Target, the CRISPR-associated protein Cas4 from bacteria: MEQFNLPVSMLRQHCFCPRIPFFQLMRGIQPVGPMWLQQGLNHHVREEMLAKRRKLSRFGISPQSFRFFEDIKLYNDSLGLHGICDGAIFTENEVIPLEFKLSEVSPPMGARLQLAAYAMLLEYQEKIKISRGFVLYGQKGHTLKVIVDIKLRAEVLTVANLIREACKKAIVPHTAATESQCAQC

Starting design, a 66-residue minibinder: GPETREEFFERLRERAEERYGDNPWVVSSVRYLIDYEYLDDEDDDPDPEELEEIMEEFFEVVDRAR

Co-folded model of the target and the binder:
């Protein structure tokens, strides 16, 4: 089981190109190119993006009543996932995972899977049900609300198990991605 | 008669263990989804028909990948 405990980032990488997680797990090949450049925004940038909190207040999150934590290390063997969540807001009765992106363009589909996986991991750690998360993107306070419902949770697990099955069979995953996308593998 | 919520969840668990018992990640995934839906006390959750559709899709994808 430990052999296939996957970093959450692999779920997003799978959505981009299924070959990236396969080669990382089977060949030890580290991904190169822009995907690594989008990770690990520093806390100053995150604090600035969170300072646009007026967008979050319409979702019932009072700026005076929440605590913000960054770089939350998460691991769970039952889910078979681990990673470092960019941040989370803790209110009196809610834990809300956050992801931060500099791009002014709406985040791609893999970002929803990544955020949902962090929500699932946080639930085990904090022992509280998490119903939603947010992707804060751009410098103008753009916000994508992600509802962490049963469908999205199942999708996280489906993708994780696809990655594990491909590695068990040692078969290079089939992809519809262009050769340009897969060349970044 | 009609299948109770508990009977539906047990059927899914048995299917997962019977077909995927040599893959603990698949079994634990099914158990997670059942536990999430079964232990959720909210009345406005997805109905058993929606969860069954989700689980059938999950099984189809995993079966194809095996």
């Amino acid at each position: 089981m430990e052999q296939f405990n996957l970093p959450v980032s692999m779920l997003r990488q799978h959505c981009f190109c299924p070959r990236i997680p396969f080669f990382q797990l089977m060949r030890g090949i580290q991904p190169v190119g822009p995907m690594w450049l989008q990770q690990g925004l520093n806390h100053h940038v995150r604090e600035e993006m969170l300072a646009k909190r007026r967008k979050l207040s319409r979702f019932g999150i009072s700026p005076q009543s929440f605590r913000f934590f960054e770089d939350i290390k998460l691991y769970n063997d039952s889910l078979g996932l681990h990673g470092i969540c960019d941040g989370a807001i803790f209110t009196e009765n809610e834990v809300i995972p956050l992801e931060f992106k500099l791009s002014e363009v709406s985040p791609p589909m893999g970002a929803r899977l990544q955020l949902a996986a962090y929500a699932m991991l946080l639930e085990y750690q904090e022992k509280i049900k998490i119903s939603r998360g947010f992707v804060l993107y751009g410098q103008k306070g753009h916000t994508l609300k992600v509802i962490v419902d049963i469908k999205l949770r199942a999708e996280v697990l489906t993708v994780a198990n696809l990655i594990r099955e491909a590695c068990k069979k040692a078969i290079v995953p089939h992809t519809a991605a262009t050769e340009s996308q897969c060349a970044q593998c | 008669g009609p299948e109770t919520r508990e009977e539906f969840f047990e059927r899914l668990r048995e299917r997962a263990e019977e077909r995927y018992g040599d893959n603990p990640w698949v079994v634990s995934s099914v158990r997670y989804l059942i536990d999430y839906e079964y232990l959720d006390d909210e009345d406005d959750d997805p109905d058993p028909e929606e969860l069954e559709e989700i689980m059938e899709e999950f099984f189809e994808v995993v079966d194809r990948a095996r």

The site lay mainly along a helical stretch of the target, from Ile150 to Lys169, and extended to Asp77 through Gly80 and the N-terminus. The binder approached it chiefly with helices 2 and 3. All structures and outcomes were computed rather than measured, and the predictions may be mistaken.

## Step 1: positions 33 and 58

The swaps were p.Leu33Ile + p.Phe58His. Binder Leu33 had rested against target Arg153, Ala154 and Leu157, and Phe58 against target Leu157 and Thr158. If these swaps were made, the binder was predicted to bind far worse. No reliable pose emerged. Branching near the backbone or a more polar ring may have spoiled the packing around target Leu157.

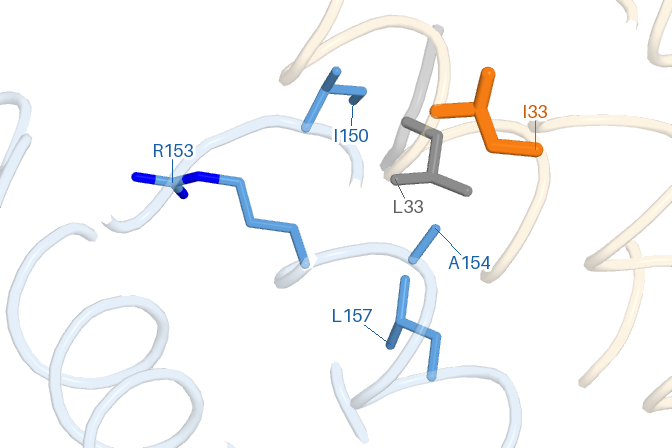
The p.Leu33Ile swap, overlaid on the earlier pose near target Arg153, Ala154 and Leu157, with the old side chain gray, the new one orange and target residues blue. Only one of the repeated predictions is pictured each time, with dashes for its possible hydrogen bonds; a bond that most other predictions lack is treated as absent in the text.

## Step 2: positions 24 and 61

In p.Pro24Phe + p.Val61Phe, the proline had touched target Met1, and the valine target Thr158 and Leu162. When these were applied, modelled binding weakened sharply. Binder Phe24 only grazed target Glu2, Phe61 kept Thr158 but not Leu162, and binder Trp25 lost target Asp77. The rings probably fitted poorly in one or both places.

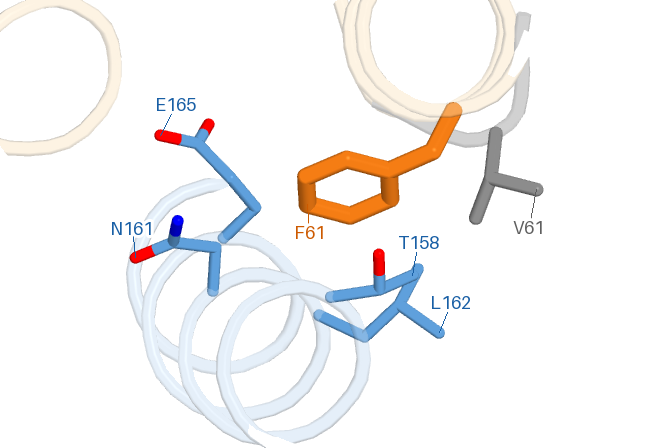
The p.Val61Phe swap near target Thr158 and Leu162.

## Step 3: positions 25 and 28

Next came p.Trp25Phe + p.Ser28Asn, in helix 2. The tryptophan had contacted target Phe4, Asp77, Leu79, Gly80 and Arg164, while the serine hydrogen-bonded to the backbone of target Ser78. In silico, the pair raised affinity and was carried forward.

Binder Phe25 kept those partners except Asp77, and Asn28 kept the hydrogen bond while also packing against Ser78. Binder Val26 and Arg66 gained contact with target Asn161 and Glu165, respectively. A smaller ring beside a longer polar side chain may have seated the helix more snugly.

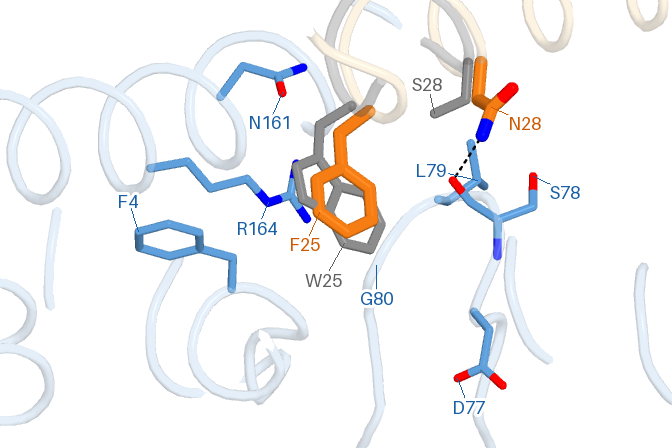
The p.Trp25Phe + p.Ser28Asn swaps near target Phe4, Ser78, Leu79 and Arg164.

## Step 4: positions 33 and 40

The pair p.Leu33Arg + p.Asp40Ala replaced a leucine lying against target Ile150, Arg153, Ala154 and Leu157, and an aspartate salt-bridged to target Lys129. Introducing it greatly lowered predicted binding, leaving no dependable pose. A positive charge in a largely nonpolar patch beside target Arg153 was a plausible cause.

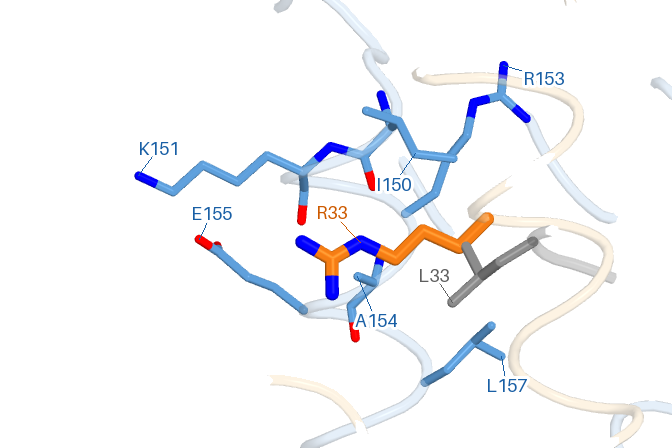
The p.Leu33Arg swap, overlaid on the earlier pose near target Ile150, Arg153 and Leu157.

## Step 5: positions 39, 46 and 61

This step combined p.Leu39Ser + p.Pro46Ser + p.Val61Ala. The leucine had no steady partner, the loop proline touched target Ile150, and the valine met target Thr158 and Leu162. Once this variant was considered, binding was expected to increase, and it became the best design so far.

Neither serine made a lasting contact, and Ala61 only brushed the valine's partners, but binder Tyr32 gained a hydrogen bond to target Glu123. Less bulk may have let the binder settle differently, although the contacts did not single out a cause.

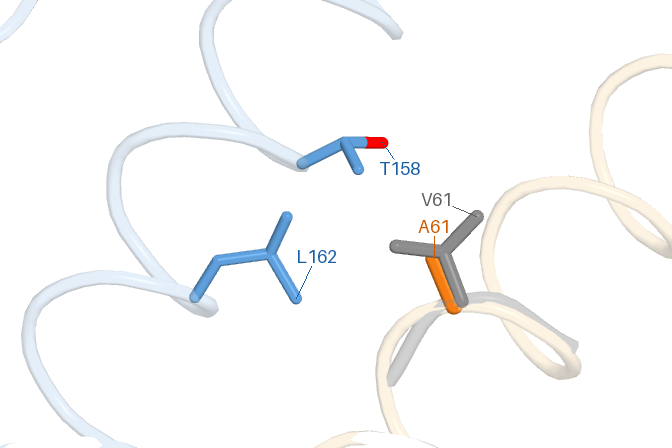
The p.Val61Ala swap near target Thr158 and Leu162.

## Step 6: positions 25, 54 and 61

The swaps were p.Phe25Thr + p.Ile54Leu + p.Ala61Trp. Binder Phe25 had sat against target Phe4, Leu79, Gly80 and Arg164, Ile54 against target Ile150 and Lys151, and Ala61 lightly against target Thr158 and Leu162. If these were made, the binder was predicted to bind far worse. Its placement became uncertain, perhaps because threonine underfilled the space at 25 or tryptophan crowded that at 61.

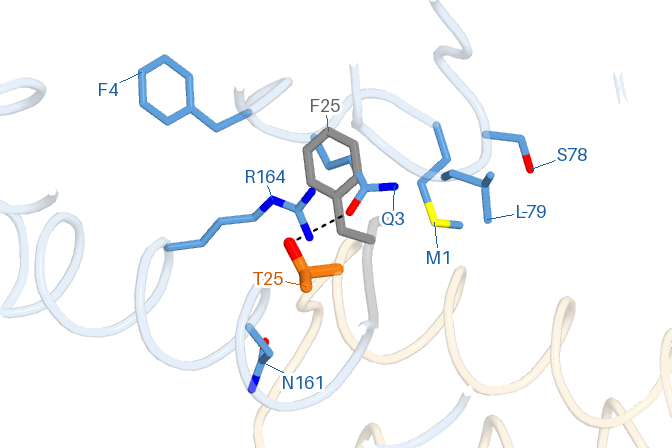
The p.Phe25Thr swap near target Phe4, Leu79 and Arg164.

## Step 7: positions 61 and 66

In p.Ala61Val + p.Arg66Glu, the alanine had skimmed target Thr158 and Leu162, and the terminal arginine had leaned on target Glu165. When the pair was applied, modelled binding weakened. Binder Val61 regained its packing, and Glu66 made a backbone hydrogen bond to target Lys169. Extra bulk at 61, or a negative charge near Glu165, may have outweighed these contacts.

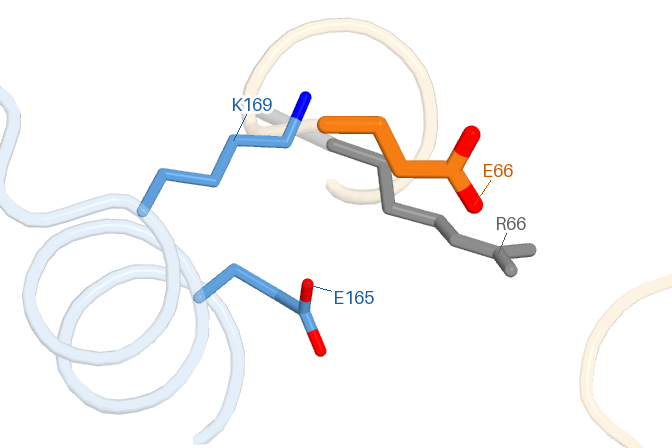
The p.Arg66Glu swap near target Glu165 and Lys169.

## Step 8: positions 28, 29 and 62

Next was p.Asn28Tyr + p.Ser29Met + p.Val62Gly. The asparagine had hydrogen-bonded to target Ser78, the serine had touched target Leu157 and bonded to Asn161, and the valine had grazed Asn161. In silico, the swaps lowered affinity steeply, and no trustworthy pose remained. Larger side chains probably crowded helix 2 against the target, while glycine may have loosened helix 3.

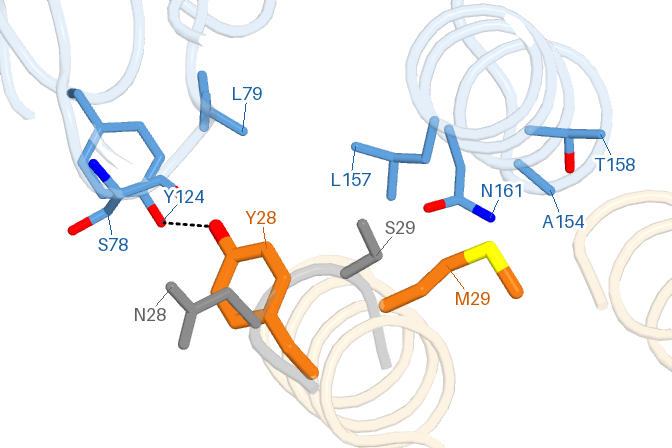
The p.Asn28Tyr + p.Ser29Met swaps near target Ser78, Leu157 and Asn161.

## Step 9: positions 25, 28 and 32

The set p.Phe25Trp + p.Asn28Lys + p.Tyr32Glu altered one face of helix 2. Binder Phe25 and Asn28 had covered the region around target Ser78 and Leu79. Binder Tyr32 had packed against target Leu79, Met120, Arg153 and Leu157, hydrogen-bonding to Glu123 and Arg153. Introducing the set greatly lowered predicted binding and gave no reliable pose. Tryptophan had been accommodated at the start, so the new charges, especially glutamate among nonpolar partners, were likelier causes.

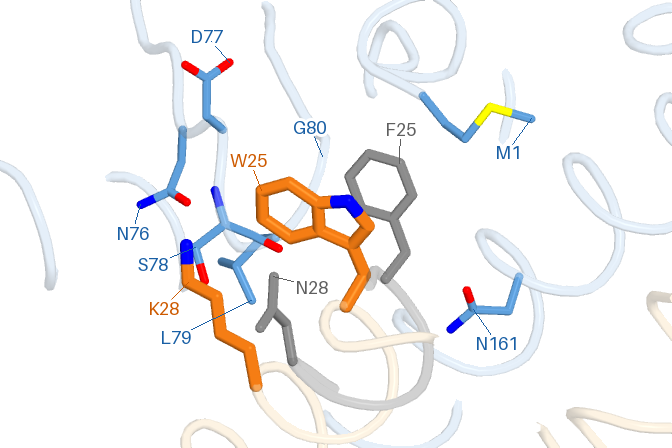
The p.Phe25Trp + p.Asn28Lys swaps, overlaid on the earlier pose near target Asp77, Ser78 and Leu79.

## Step 10: positions 28 and 32

The swaps p.Asn28Ala + p.Tyr32Phe changed the asparagine bonded to target Ser78 and the tyrosine bonded to target Glu123 and Arg153. Once this variant was considered, binding was expected to fall far below that of the best design so far. It could not be placed with confidence. Because the ring remained, the result suggested that the polar group at one or both positions mattered.

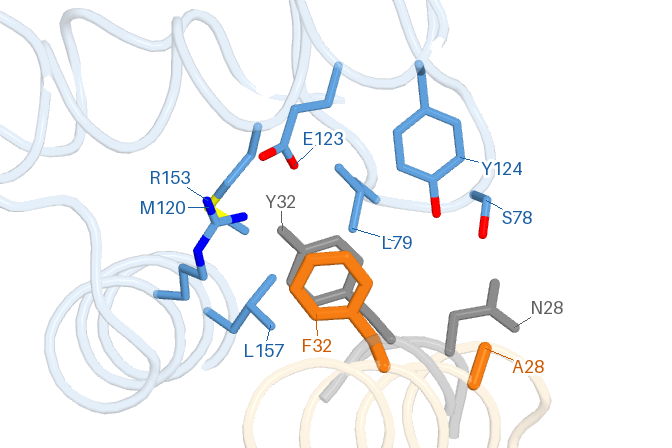
The p.Tyr32Phe + p.Asn28Ala swaps, overlaid on the earlier pose near target Ser78, Glu123 and Arg153.

## Step 11: positions 40 and 45

In p.Asp40Leu + p.Asp45Gln, both residues lay in a loop. Binder Asp40 had formed a salt bridge with target Lys129, and Asp45 had no steady partner. If these swaps were made, the binder was predicted to bind better, and both were kept.

Leu40 merely brushed target Lys129, and Gln45 made no lasting contact. Binder Ser29 lost its bond to target Asn161, while binder Tyr36 and Arg66 lost target Lys129 and Glu165, respectively. The contacts did not explain the gain, though removing charge from this acidic loop may have eased repulsion within it.

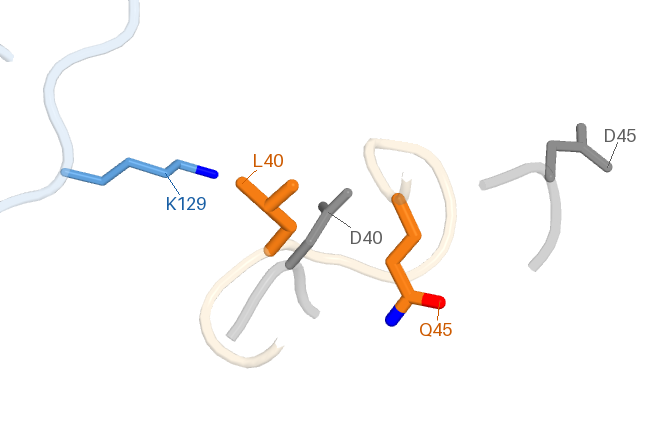
The p.Asp40Leu + p.Asp45Gln swaps, shown with target Lys129.

## Step 12: positions 32, 37 and 58

This step combined p.Tyr32Leu + p.Glu37Gln + p.Phe58Tyr. The tyrosine had lain against target Leu79, Met120 and Leu157 and bonded to Arg153. The glutamate had grazed target Ile150, and the phenylalanine had covered target Leu157 and Thr158. When the swaps were applied, modelled binding weakened sharply, with no dependable pose. Leucine offered neither ring nor hydroxyl, and the added hydroxyl at 58 may have suited its surroundings poorly.

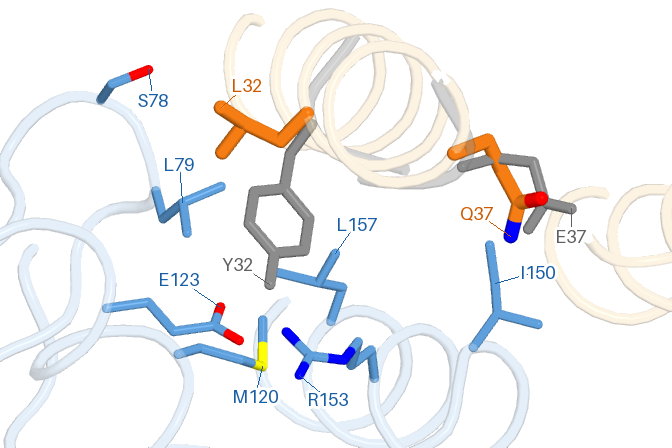
The p.Tyr32Leu + p.Glu37Gln swaps, overlaid on the earlier pose near target Met120, Ile150 and Arg153.

## Step 13: positions 23, 31 and 62

The swaps were p.Asn23Asp + p.Arg31Asn + p.Val62Ala. The asparagine had hydrogen-bonded to target Glu165, the arginine had no steady partner, and the valine lightly touched target Asn161. In silico, affinity hardly changed, and the swaps were not kept. Binder Asp23 formed a salt bridge with target Lys168 but sat near the like charge of Glu165, effects that may have cancelled. Asn31 and Ala62 remained peripheral.

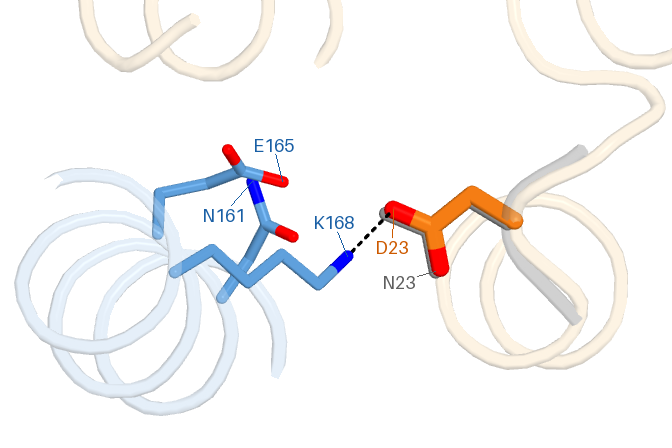
The p.Asn23Asp swap near target Glu165 and Lys168.

## Step 14: positions 29 and 58

In p.Ser29Tyr + p.Phe58Asn, both original residues had touched target Leu157, and the phenylalanine also Thr158. Introducing the pair greatly lowered predicted binding. Binder Tyr29 reached target Ala154 and Leu157, while Asn58 hydrogen-bonded to Thr158 but left Leu157. Binder Val62 gained target Glu165, but binder Asn28 lost packing on target Ser78, and binder Leu33 on target Ile150 and Arg153. The tyrosine may have wedged helix 2 away.

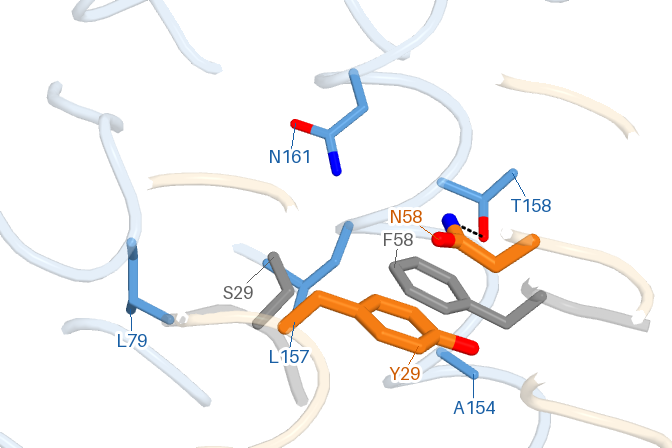
The p.Phe58Asn + p.Ser29Tyr swaps near target Ala154, Leu157 and Thr158.

## Step 15: positions 23 and 29

The pair p.Asn23Asp + p.Ser29Ala replaced the asparagine bonded to target Glu165 and the serine touching target Leu157. Once this variant was considered, binding was expected to stay about level, and the best design so far was retained. Binder Asp23 again lay between target Glu165 and Lys168, Ala29 kept Leu157, and binder Tyr36 gained a hydrogen bond to the backbone of target Val148. Small size apparently mattered more at 29 than the hydroxyl.

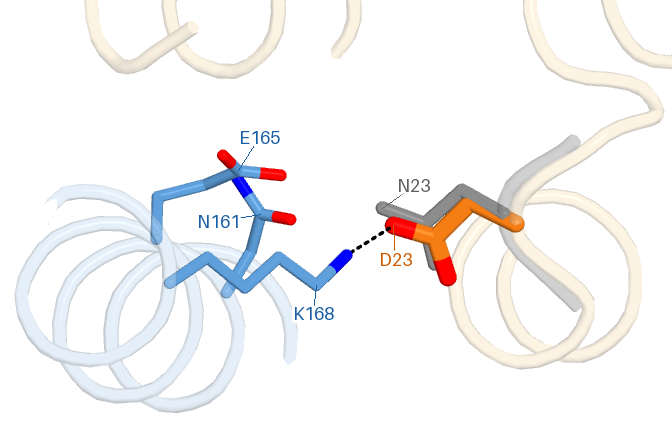
The p.Asn23Asp swap beside target Asn161, Glu165 and Lys168.

## Step 16: positions 25, 46 and 54

Next came p.Phe25Asp + p.Ser46Tyr + p.Ile54Gln. The phenylalanine had contacted target Met1, Phe4, Ser78 through Gly80 and Arg164, the serine had grazed target Ile150, and the isoleucine had touched target Lys151. If these swaps were made, the binder was predicted to bind far worse.

Binder Asp25 touched target Gln3 and salt-bridged to Arg164, Tyr46 packed against target Ile150, and Gln54 met target Lys151 and Ala154. However, binder Asn28 lost target Ser78, and binder Leu33 lost Ile150. The salt bridge probably could not replace the ring's broad nonpolar contact.

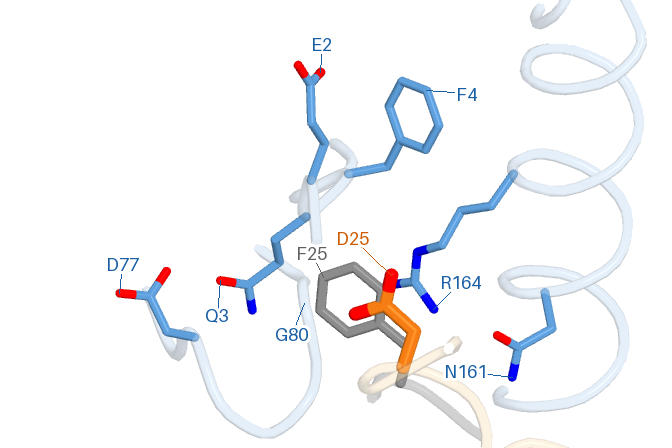
The p.Phe25Asp swap near target Gln3, Phe4 and Arg164.

## Step 17: positions 40 and 65

In p.Leu40Ile + p.Ala65Gln, the leucine had brushed target Lys129, and the alanine had touched target Glu165 and bonded through its backbone to Lys169. When the pair was applied, modelled binding weakened. Ile40 had no steady partner, Gln65 added target Leu162, and binder Ser29 regained its bond to target Asn161. Binder Phe25 and Asn28 lost packing on target Leu79 and Ser78, respectively, suggesting a shift that cost more than it gained.

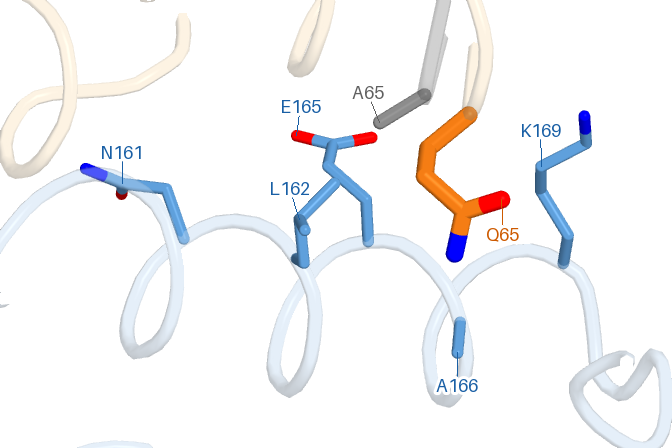
The p.Ala65Gln swap near target Leu162, Glu165 and Lys169.

## Step 18: positions 36, 54 and 58

The swaps were p.Tyr36Gly + p.Ile54Gln + p.Phe58Asn. The tyrosine had lain against target Ile150 and Arg153, the isoleucine against target Lys151, and the phenylalanine against target Leu157 and Thr158. In silico, the swaps lowered affinity steeply and left no reliable pose. Stripping nonpolar surface from both helices was the likely reason, and glycine may also have destabilized helix 2.

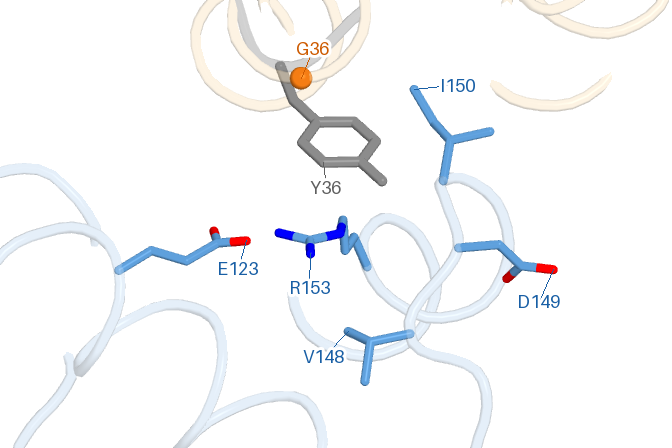
The p.Tyr36Gly swap, overlaid on the earlier pose near target Ile150 and Arg153.

## The final design and the target's preferences

The best design overall came from step 11: GPETREEFFERLRERAEERYGDNPFVVNSVRYLIDYEYSLDEDDQSDPEELEEIMEEFFEAVDRAR

It carried p.Trp25Phe + p.Ser28Asn + p.Leu39Ser + p.Asp40Leu + p.Asp45Gln + p.Pro46Ser + p.Val61Ala. Its interface was modelled with confidence, and it was predicted to bind far better than the starting design.

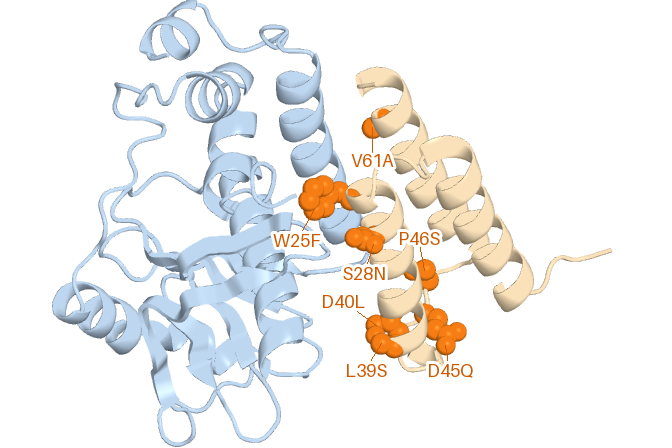
The final complex, with the target pale blue, the binder pale orange and side chains that differ from the start as orange spheres.

Swaps always came in groups, so preferences at single positions remained inferences. On binder helix 2, the predictions favored phenylalanine at 25 against target Phe4 and Leu79, asparagine at 28 bonding to target Ser78, and serine or alanine at 29. They also favored tyrosine at 32 for both packing and a hydrogen bond to target Arg153, with Leu33 and Tyr36 covering target Ile150 and Arg153. On helix 3, they favored Ile54 against target Lys151, Phe58 over target Leu157 and Thr158, and alanine at 61 and 65.

Binder positions 23, 31 and 62 tolerated some change, and the salt bridge to target Lys129 was dispensable. The predictions disfavored bulk at 29 and 61, charge at 25, 28, 32 and 33, polar replacements at 54 and 58, and glycine in the helices.